Substitutions in an antibody Fv against a bacterial CPCC domain protein

The target, a cysteine-rich CPCC domain-containing protein: MRKLFRKNNTKLRCPCCNYKTLKEFGNYDICPVCFWEDDGVVDLDIISGPNHISLRQAQRNFMMFGGCDEHALSFVRKPKANEY

The starting Fv: VH: EVQLVESGPALVKPTQTLTLTCSFSGFSLSDIGVSLSWIRQPPGKALEWLALISGFVDDDYITYSSSLKTRLTISKDTSKSQVVLTMTNMDPVDTATYYCARRGRNEEFYYFGLDLWGRGTLVTVSS VL: QPVLTQPPSASGTPGQRVTISCSGSSSNIGKYSVSWYQQVPGTAPKLLIYGNDERPSGVPDRFSGSKSATSASLAISGLQSEDEADYYCAAIENSDEITAVFGGGTKLTVL

In silico complex, binder last:
Amino acid sequence: MRKLFRKNNTKLRCPCCNYKTLKEFGNYDICPVCFWEDDGVVDLDIISGPNHISLRQAQRNFMMFGGCDEHALSFVRKPKANEY
Amino acid sequence: EVQLVESGPALVKPTQTLTLTCSFSGFSLSDIGVSLSWIRQPPGKALEWLALISGFVDDDYITYSSSLKTRLTISKDTSKSQVVLTMTNMDPVDTATYYCARRGRNEEFYYFGLDLWGRGTLVTVSS
Amino acid sequence: QPVLTQPPSASGTPGQRVTISCSGSSSNIGKYSVSWYQQVPGTAPKLLIYGNDERPSGVPDRFSGSKSATSASLAISGLQSEDEADYYCAAIENSDEITAVFGGGTKLTVL
């Protein structure tokens, strides 16, 4: 049986900012738009180890100031057209 | 077409509760990065931000002006594409034009930037 | 007293360059981006600058923004009579809670 593959140009949505920036879930990739490090946590209230805040707080931070936390603001970029 | 339209009473008596409605079309509060704010402007005076609501993710996110938060409630009615602001205990100093404004998702406005405004509605609180 | 402080007025003649300041603190401009709004009398505000220095589509490049430390500046080069308006800065304020704030506004007169 052939191994199924995903298209390499199809990104998954970041759980914090909802832009299509992640290659896969739970691989500790950092979202370039909001700087959330994807540790596989999707429960809103669990404190994320690498991020040191809950996903709920990160989503609120992103909605207000454009990053998962204040530290992120030195590293984030605006989303690209294909990331919407 | 993308639009915001404010509606509500033109005249309110002191101590009454003001209810304002922002009717929107051409976008969804569930769209990425989208939120609606209420802003007021007394005649000849500065803009004052009042409240924000977003339906972006699993729960609505709501935040209020620190000085007015005990008097404000913001909510949405998804079935009507409307956002509603209530403000209790109105006083003549609350006379202002009230605006509804959107922070949109387009790449020009991904930070806090209010890229679409309604024309505003004047509310007079008579003494 | 507004959290963000702007001069109440500014003036210039056509063709000149004018700057409008916006002074804040570490709880707002020191951490978060600034936006600027133009309000022609009798109309709603219009977004002029976001992200400190970015222009929305349709805003001429003679409008520019900058930020240094806890202050921001709007510059208008090649001043035109239609630039006569009120100008407001805005930013996120994060002290006890995360909110938004506007500056007190600057009335620009074109002589």

The site combined a helical surface, running from Arg56 to Phe65 and on to Glu70 and Leu73, with loops carrying Arg13 through Tyr19, Leu44, Lys78 and Tyr84. Antibody residues are marked VH or VL and numbered sequentially along each chain; unmarked residues belong to the target. All structures and binding outcomes here were predicted from modeled interfaces, not measured. Each step was made on the best design so far, called the parent.

1. VH Ser35 to Lys, VH Tyr61 to His, VL Asn94 to Ser and VL Ile98 to Leu came first. VH Ser35 had no stable contact, VH Tyr61 lay against Arg60 and Met64, VL Asn94 hydrogen-bonded to Glu70, and VL Ile98 touched Met64 and Phe65. Computed binding held level, and the parent stayed. The lysine and histidine reached Met63, and new hydrogen bonds to Gln59 and Arg60 perhaps offset the one lost at Glu70.

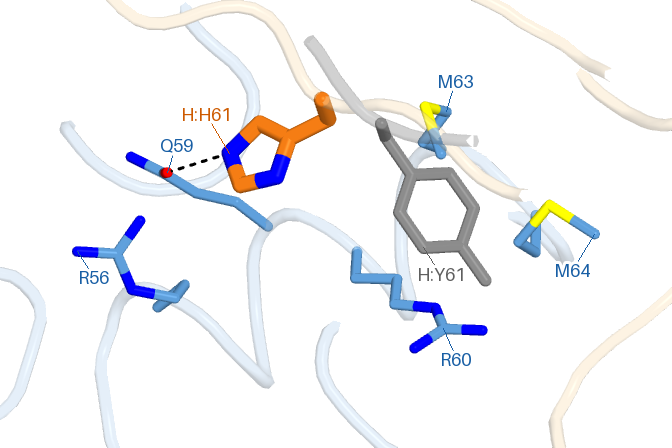
VH Tyr61 to His near Gln59, Arg60, Met63 and Met64, with the old side chain gray, the new one orange and target residues blue. The close-ups each come from a single predicted structure, whose polar contacts are dashed; the discussion ignores those that don't recur across predictions.

2. This step changed VH Tyr61 to Gln, VH Phe112 to Thr, VL Tyr32 to Lys and VL Thr99 to Leu. VH Tyr61 covered Arg60 and Met64, VL Tyr32 met Phe65, Glu70 and Leu73, and the other two grazed Met64. The variant ranked far lower, with no reliable placement on the target. Removing three aromatic rings around a largely hydrophobic patch was a plausible cause.

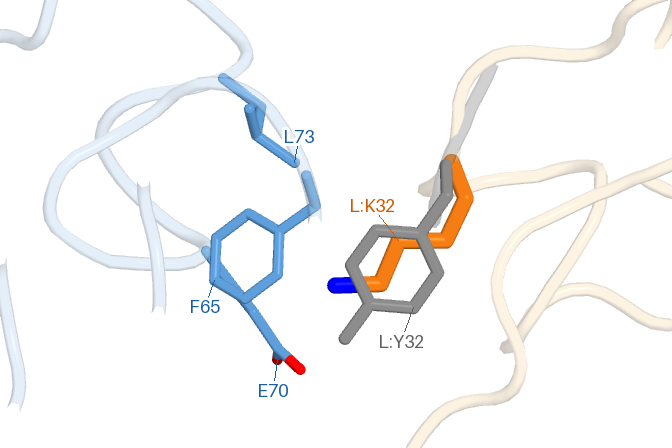
VL Tyr32 to Lys, laid onto the parent's pose beside Phe65, Glu70 and Leu73.

3. Next came VH Phe56 to Tyr, VH Asp58 to Tyr and VH Asn106 to Phe. The old residues respectively touched Cys17, Asn18 and Met63; rested on Leu44; and brushed Tyr84. The prediction hardly moved, so none was kept. VH Tyr56 hydrogen-bonded to the backbone from Cys16 to Asn18, VH Tyr58 added Gln59, and VH Phe106 settled against Tyr84. The contacts did not explain the lack of gain.

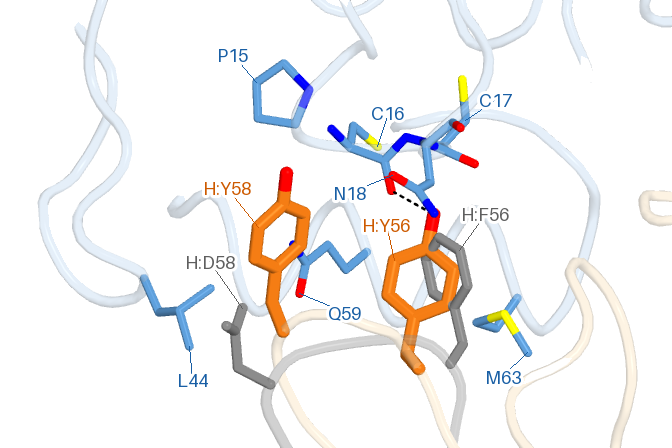
VH Phe56 to Tyr and VH Asp58 to Tyr near Cys16, Cys17, Asn18, Leu44 and Gln59.

4. VH Arg103 to Leu and VL Ile92 to Tyr accompanied another try of VH Asn106 to Phe, beside Tyr84. The arginine hydrogen-bonded to the Met63 backbone, and the isoleucine touched Met64. Computed binding fell sharply, and the complex could not be modeled with confidence. The phenylalanine had been tolerated in step 3, so suspicion fell on the other two; tyrosine may have crowded Met64.

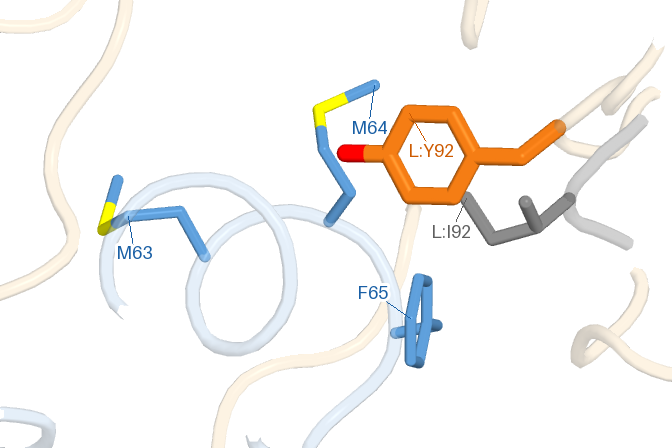
VL Ile92 to Tyr beside Met63, Met64 and Phe65.

5. The substitutions were VH Gly33 to Phe, VH Ser35 to Arg and VH Asp59 to Lys. The glycine skimmed Met63, the serine made no lasting contact, and the aspartate formed a salt bridge with Arg56. The design came out behind in the prediction, its pose uncertain. Facing Arg56 with another positive charge probably contributed.

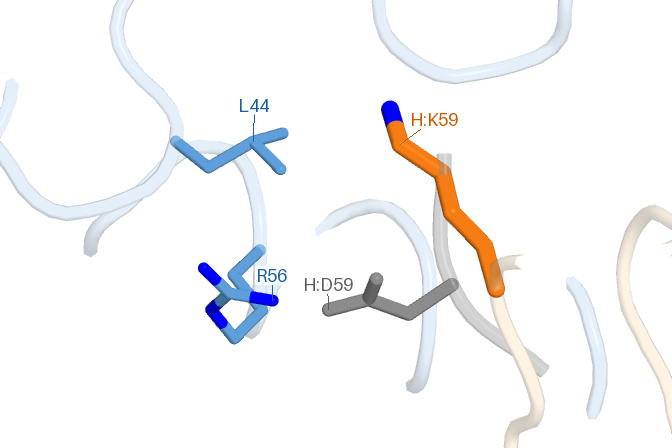
VH Asp59 to Lys, laid onto the parent's pose near Leu44 and Arg56.

6. VH Ser54 to Lys, VH Tyr110 to Leu and VL Lys31 to His were tried together. The serine lightly touched Met63, the tyrosine lay along Arg77, Lys78 and Pro79, and the lysine paired with Glu70. This design ranked much lower and had no dependable binding geometry. Losing a broad ring and a salt bridge may have hurt, as might the added bulk near Met63.

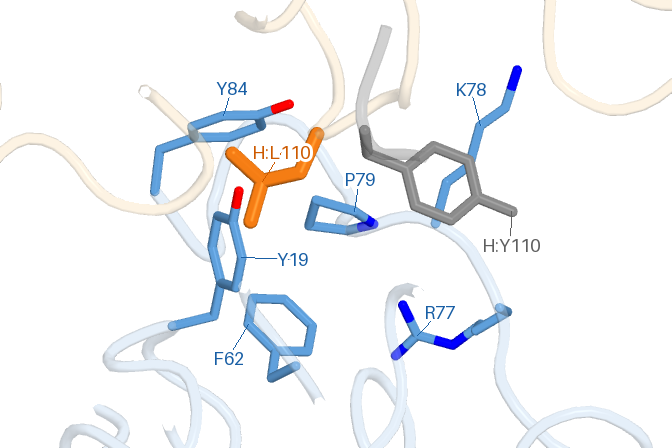
VH Tyr110 to Leu, laid onto the parent's pose near Arg77, Lys78 and Pro79.

7. In CDR-H3, the step made VH Arg103 to Ala, VH Arg105 to Gly and VH Asn106 to Asp. The first held Met63, the second leaned on Tyr84, and the third grazed it. The variant ranked alongside the parent, which was retained. Both arginines' contacts vanished, suggesting they were dispensable and that the lost hydrogen bond alone did not explain step 4.

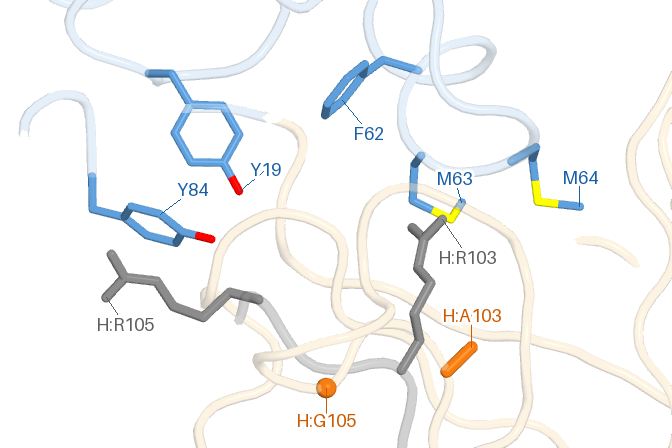
VH Arg103 to Ala and VH Arg105 to Gly near Met63, Met64 and Tyr84.

8. VH Arg105 to Ser, VH Tyr110 to Gly, VH Tyr111 to His and VL Tyr32 to Asp followed. VH Arg105 touched Tyr84, VH Tyr110 spanned Arg77 to Pro79, VH Tyr111 had no regular partner, and VL Tyr32 met Phe65, Glu70 and Leu73. Computed binding dropped steeply, leaving no trustworthy pose. Likely causes were the two lost contacting rings and an acid placed near Glu70.

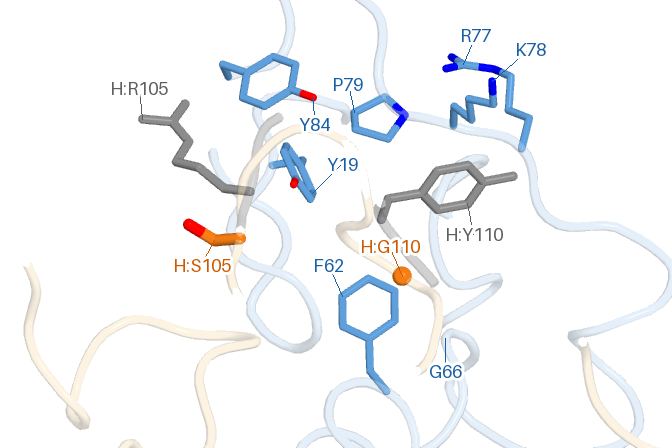
VH Tyr110 to Gly and VH Arg105 to Ser near Arg77, Lys78, Pro79 and Tyr84.

9. This step combined VH Ile32 to Leu, VL Glu54 to Pro and VL Ile92 to Val. These residues had touched Asn18 and Tyr19, formed a salt bridge with Lys78, and contacted Met64, respectively. The prediction was essentially a tie, and the parent stood. The leucine added Tyr84 and the valine still reached Met64. The Lys78 bridge disappeared, so it seemed nonessential.

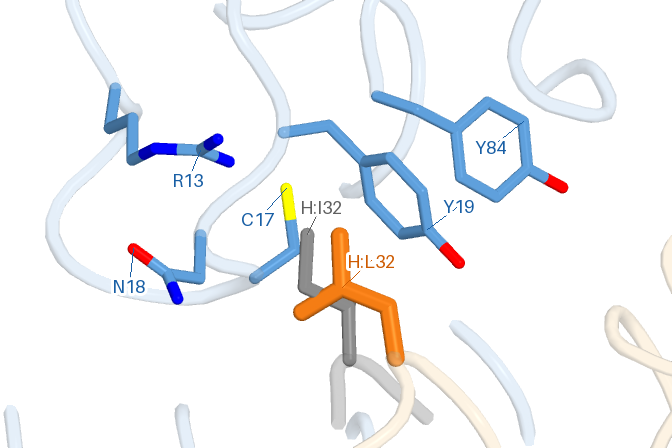
VH Ile32 to Leu beside Asn18, Tyr19 and Tyr84.

10. VH Leu52 to Arg came with VH Glu107 to Lys and VH Tyr111 to Gln. The leucine sat against Met64, the glutamate skirted Lys78, Pro79, Ala81 and Tyr84, and the tyrosine had no steady partner. The variant ranked lower, without a convincing docked structure. Positive charge may have suited neither hydrophobic Met64 nor the neighborhood of Lys78.

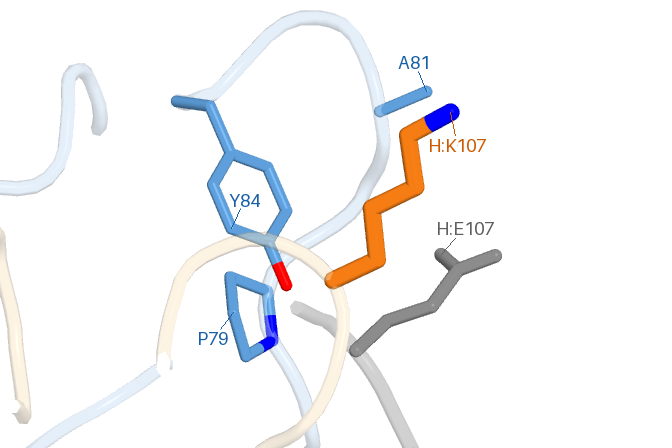
VH Glu107 to Lys near Pro79, Ala81 and Tyr84.

11. The step made VH Gly33 to Tyr, VH Asp59 to Glu, VH Phe112 to Leu and VL Tyr32 to Phe. VH Gly33 and VH Phe112 brushed Met63 and Met64 respectively, VH Asp59 paired with Arg56, and VL Tyr32 hydrogen-bonded to Glu70 while touching Phe65 and Leu73. Computed binding went up, and this became the parent. VH Tyr33 reached Tyr19, and the longer VH Glu59 bridged both Arg56 and Arg60; either could have helped. VL Phe32 kept all three neighbors, suggesting that the ring mattered more than the hydroxyl.

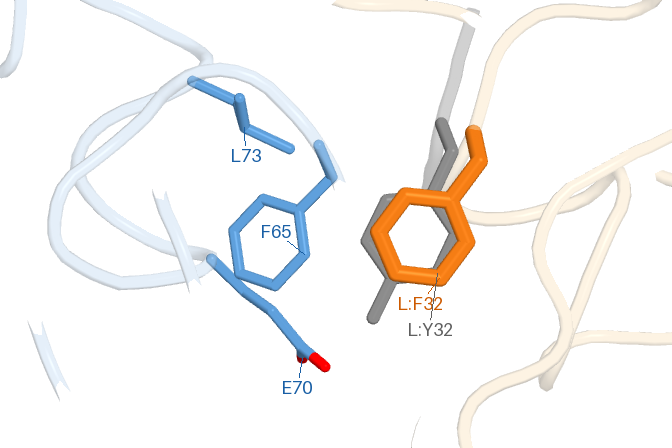
VL Tyr32 to Phe against Phe65, Glu70 and Leu73.

12. VH Ser54 to Ala and VH Phe56 to Leu were joined by the reversion VH Leu112 to Phe. In this parent the serine touched Met63, the phenylalanine met Cys17, Gln59, Phe62 and Met63, and the leucine had no stable contact. The design came out far ahead in the prediction and became the parent. VH Ala54 stayed on Met63, VH Leu56 lay along Gln59, Arg60 and Met63, and VL Ile92 regained Met64. Compact nonpolar side chains may have fitted the helix better, though no substitution was tested alone.

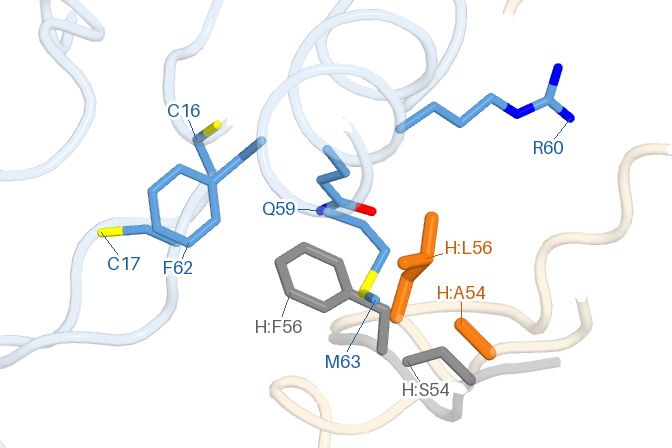
VH Phe56 to Leu and VH Ser54 to Ala near Gln59, Arg60, Phe62 and Met63.

13. Next were VH Ile32 to Pro, VH Val57 to Ile and VL Glu93 to Asp. The isoleucine touched Asn18, the valine touched Asn18 and Gln59, and the glutamate had no consistent partner. The variant ranked higher, and all three were carried forward. VH Ile57 extended to Pro15 and Cys16, plausibly filling space beside the cysteine loop. The proline only grazed Asn18, and the aspartate stayed out of contact.

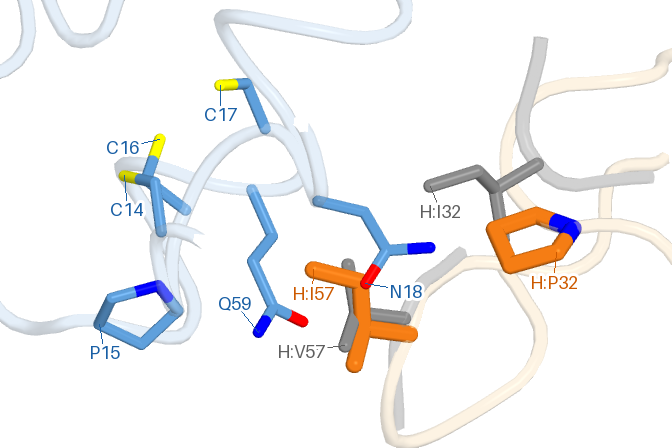
VH Val57 to Ile and VH Ile32 to Pro near Pro15, Cys16, Asn18 and Gln59.

14. This step made VH Ile57 to Tyr, VH Arg103 to Phe, VH Arg105 to Leu and VL Ile92 to Asn. VH Ile57 contacted the cysteine loop and Gln59, VH Arg103 held Met63, VH Arg105 sat near the like-charged Arg13, and VL Ile92 touched Met64. Computed binding went down a long way. VH Tyr57 kept only Gln59, VH Phe103 lost the backbone hydrogen bond, and VL Asn92 put a polar group against Met64. Together these probably outweighed the new contact between VH Leu105 and Phe62.

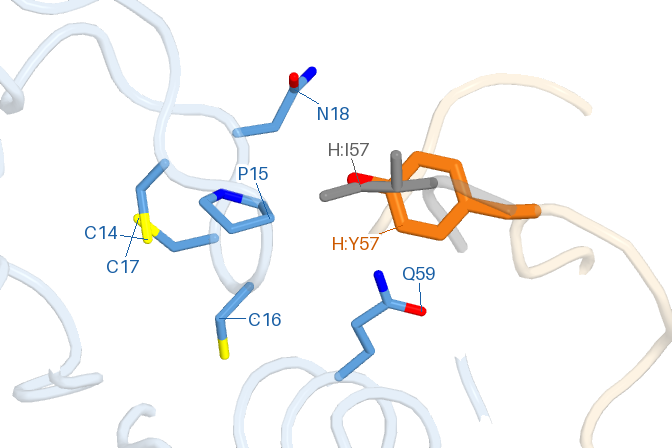
VH Ile57 to Tyr near Pro15, Cys16, Asn18 and Gln59.

15. VH Tyr111 to Asn, VL Lys31 to Pro and VL Phe32 to Thr were combined. The tyrosine had no firm contact, the lysine paired with Glu70, and the phenylalanine spanned Phe65, Glu70 and Leu73. The design ranked below the parent. The proline touched Glu70 but could form no salt bridge, and the threonine reached only Phe65, so a thinner VL contact was the likely cause.

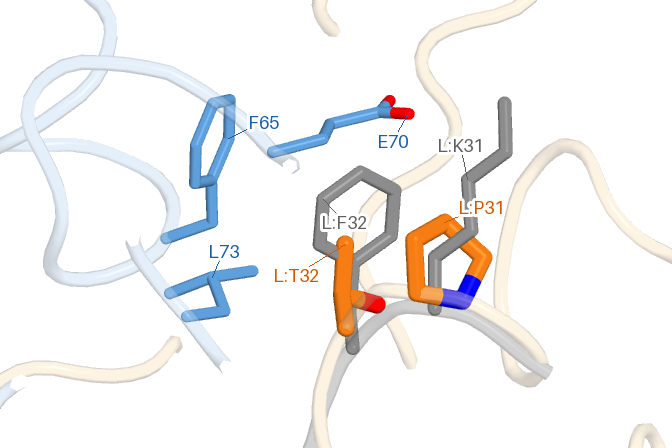
VL Phe32 to Thr and VL Lys31 to Pro beside Phe65, Glu70 and Leu73.

16. The substitutions were VH Asp58 to Ala, VH Tyr61 to Leu and VH Phe112 to Trp. The aspartate touched Leu44 and hydrogen-bonded to Gln59, the tyrosine covered Arg60 and Met64, and the phenylalanine had no steady partner. The prediction put this variant far behind. The alanine lost both contacts, the leucine traded Met64 for Met63, and the tryptophan just brushed Met64. VH Tyr33 also lost its hold on the Cys16 backbone and Met63, suggesting a wider disturbance.

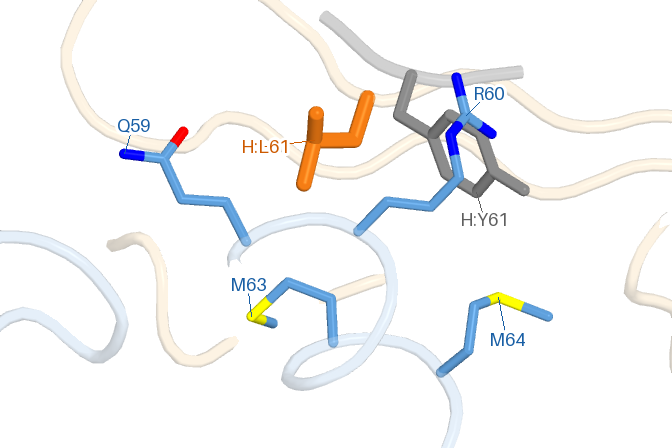
VH Tyr61 to Leu near Gln59, Arg60, Met63 and Met64.

The best design came from step 13 and ranked far higher than the start, with a confidently predicted interface. It carried VH Pro32, VH Tyr33, VH Ala54, VH Leu56, VH Ile57, VH Glu59, VL Phe32 and VL Asp93.

Its sequence: VH: EVQLVESGPALVKPTQTLTLTCSFSGFSLSDPYVSLSWIRQPPGKALEWLALIAGLIDEDYITYSSSLKTRLTISKDTSKSQVVLTMTNMDPVDTATYYCARRGRNEEFYYFGLDLWGRGTLVTVSS VL: QPVLTQPPSASGTPGQRVTISCSGSSSNIGKFSVSWYQQVPGTAPKLLIYGNDERPSGVPDRFSGSKSATSASLAISGLQSEDEADYYCAAIDNSDEITAVFGGGTKLTVL

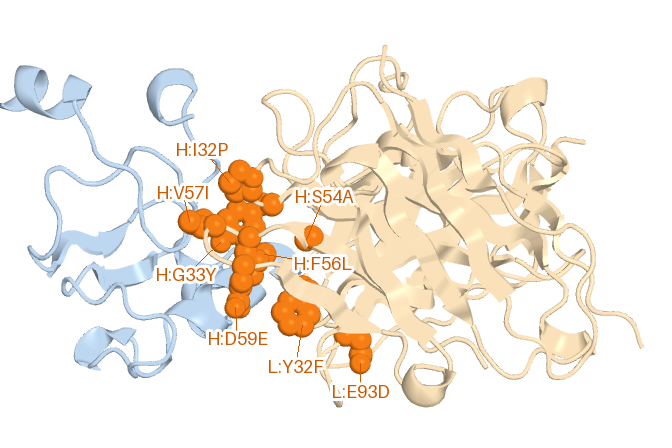
The whole final complex, with the target pale blue, the Fv pale orange and side chains that differ from the start as orange spheres.

What the predictions favored was close, mostly nonpolar coverage of Met63 and Met64, with a small residue at VH 54, leucines at VH 52 and VH 56, and an aliphatic side chain at VL 92. At the cysteine loop, the best design used VH Ile57 and VH Tyr33, the latter hydrogen-bonding to the Cys16 backbone. Aromatic rings were preferred at VH 61, at VH 110 beside Lys78, and at VL 32 over Phe65 and Leu73. Complementary charges flanked this core, with VH Glu59 facing Arg56 and Arg60, and VL Lys31 facing Glu70.

Since substitutions always came in groups, the warnings remain inferences. The predictions argued against removing those rings, putting positive charge at VH 52, VH 54 or VH 59, and placing a bulky ring at VH 57 or VL 92. Every variant that replaced VH Tyr111 also ranked lower, although its contacts offered no explanation.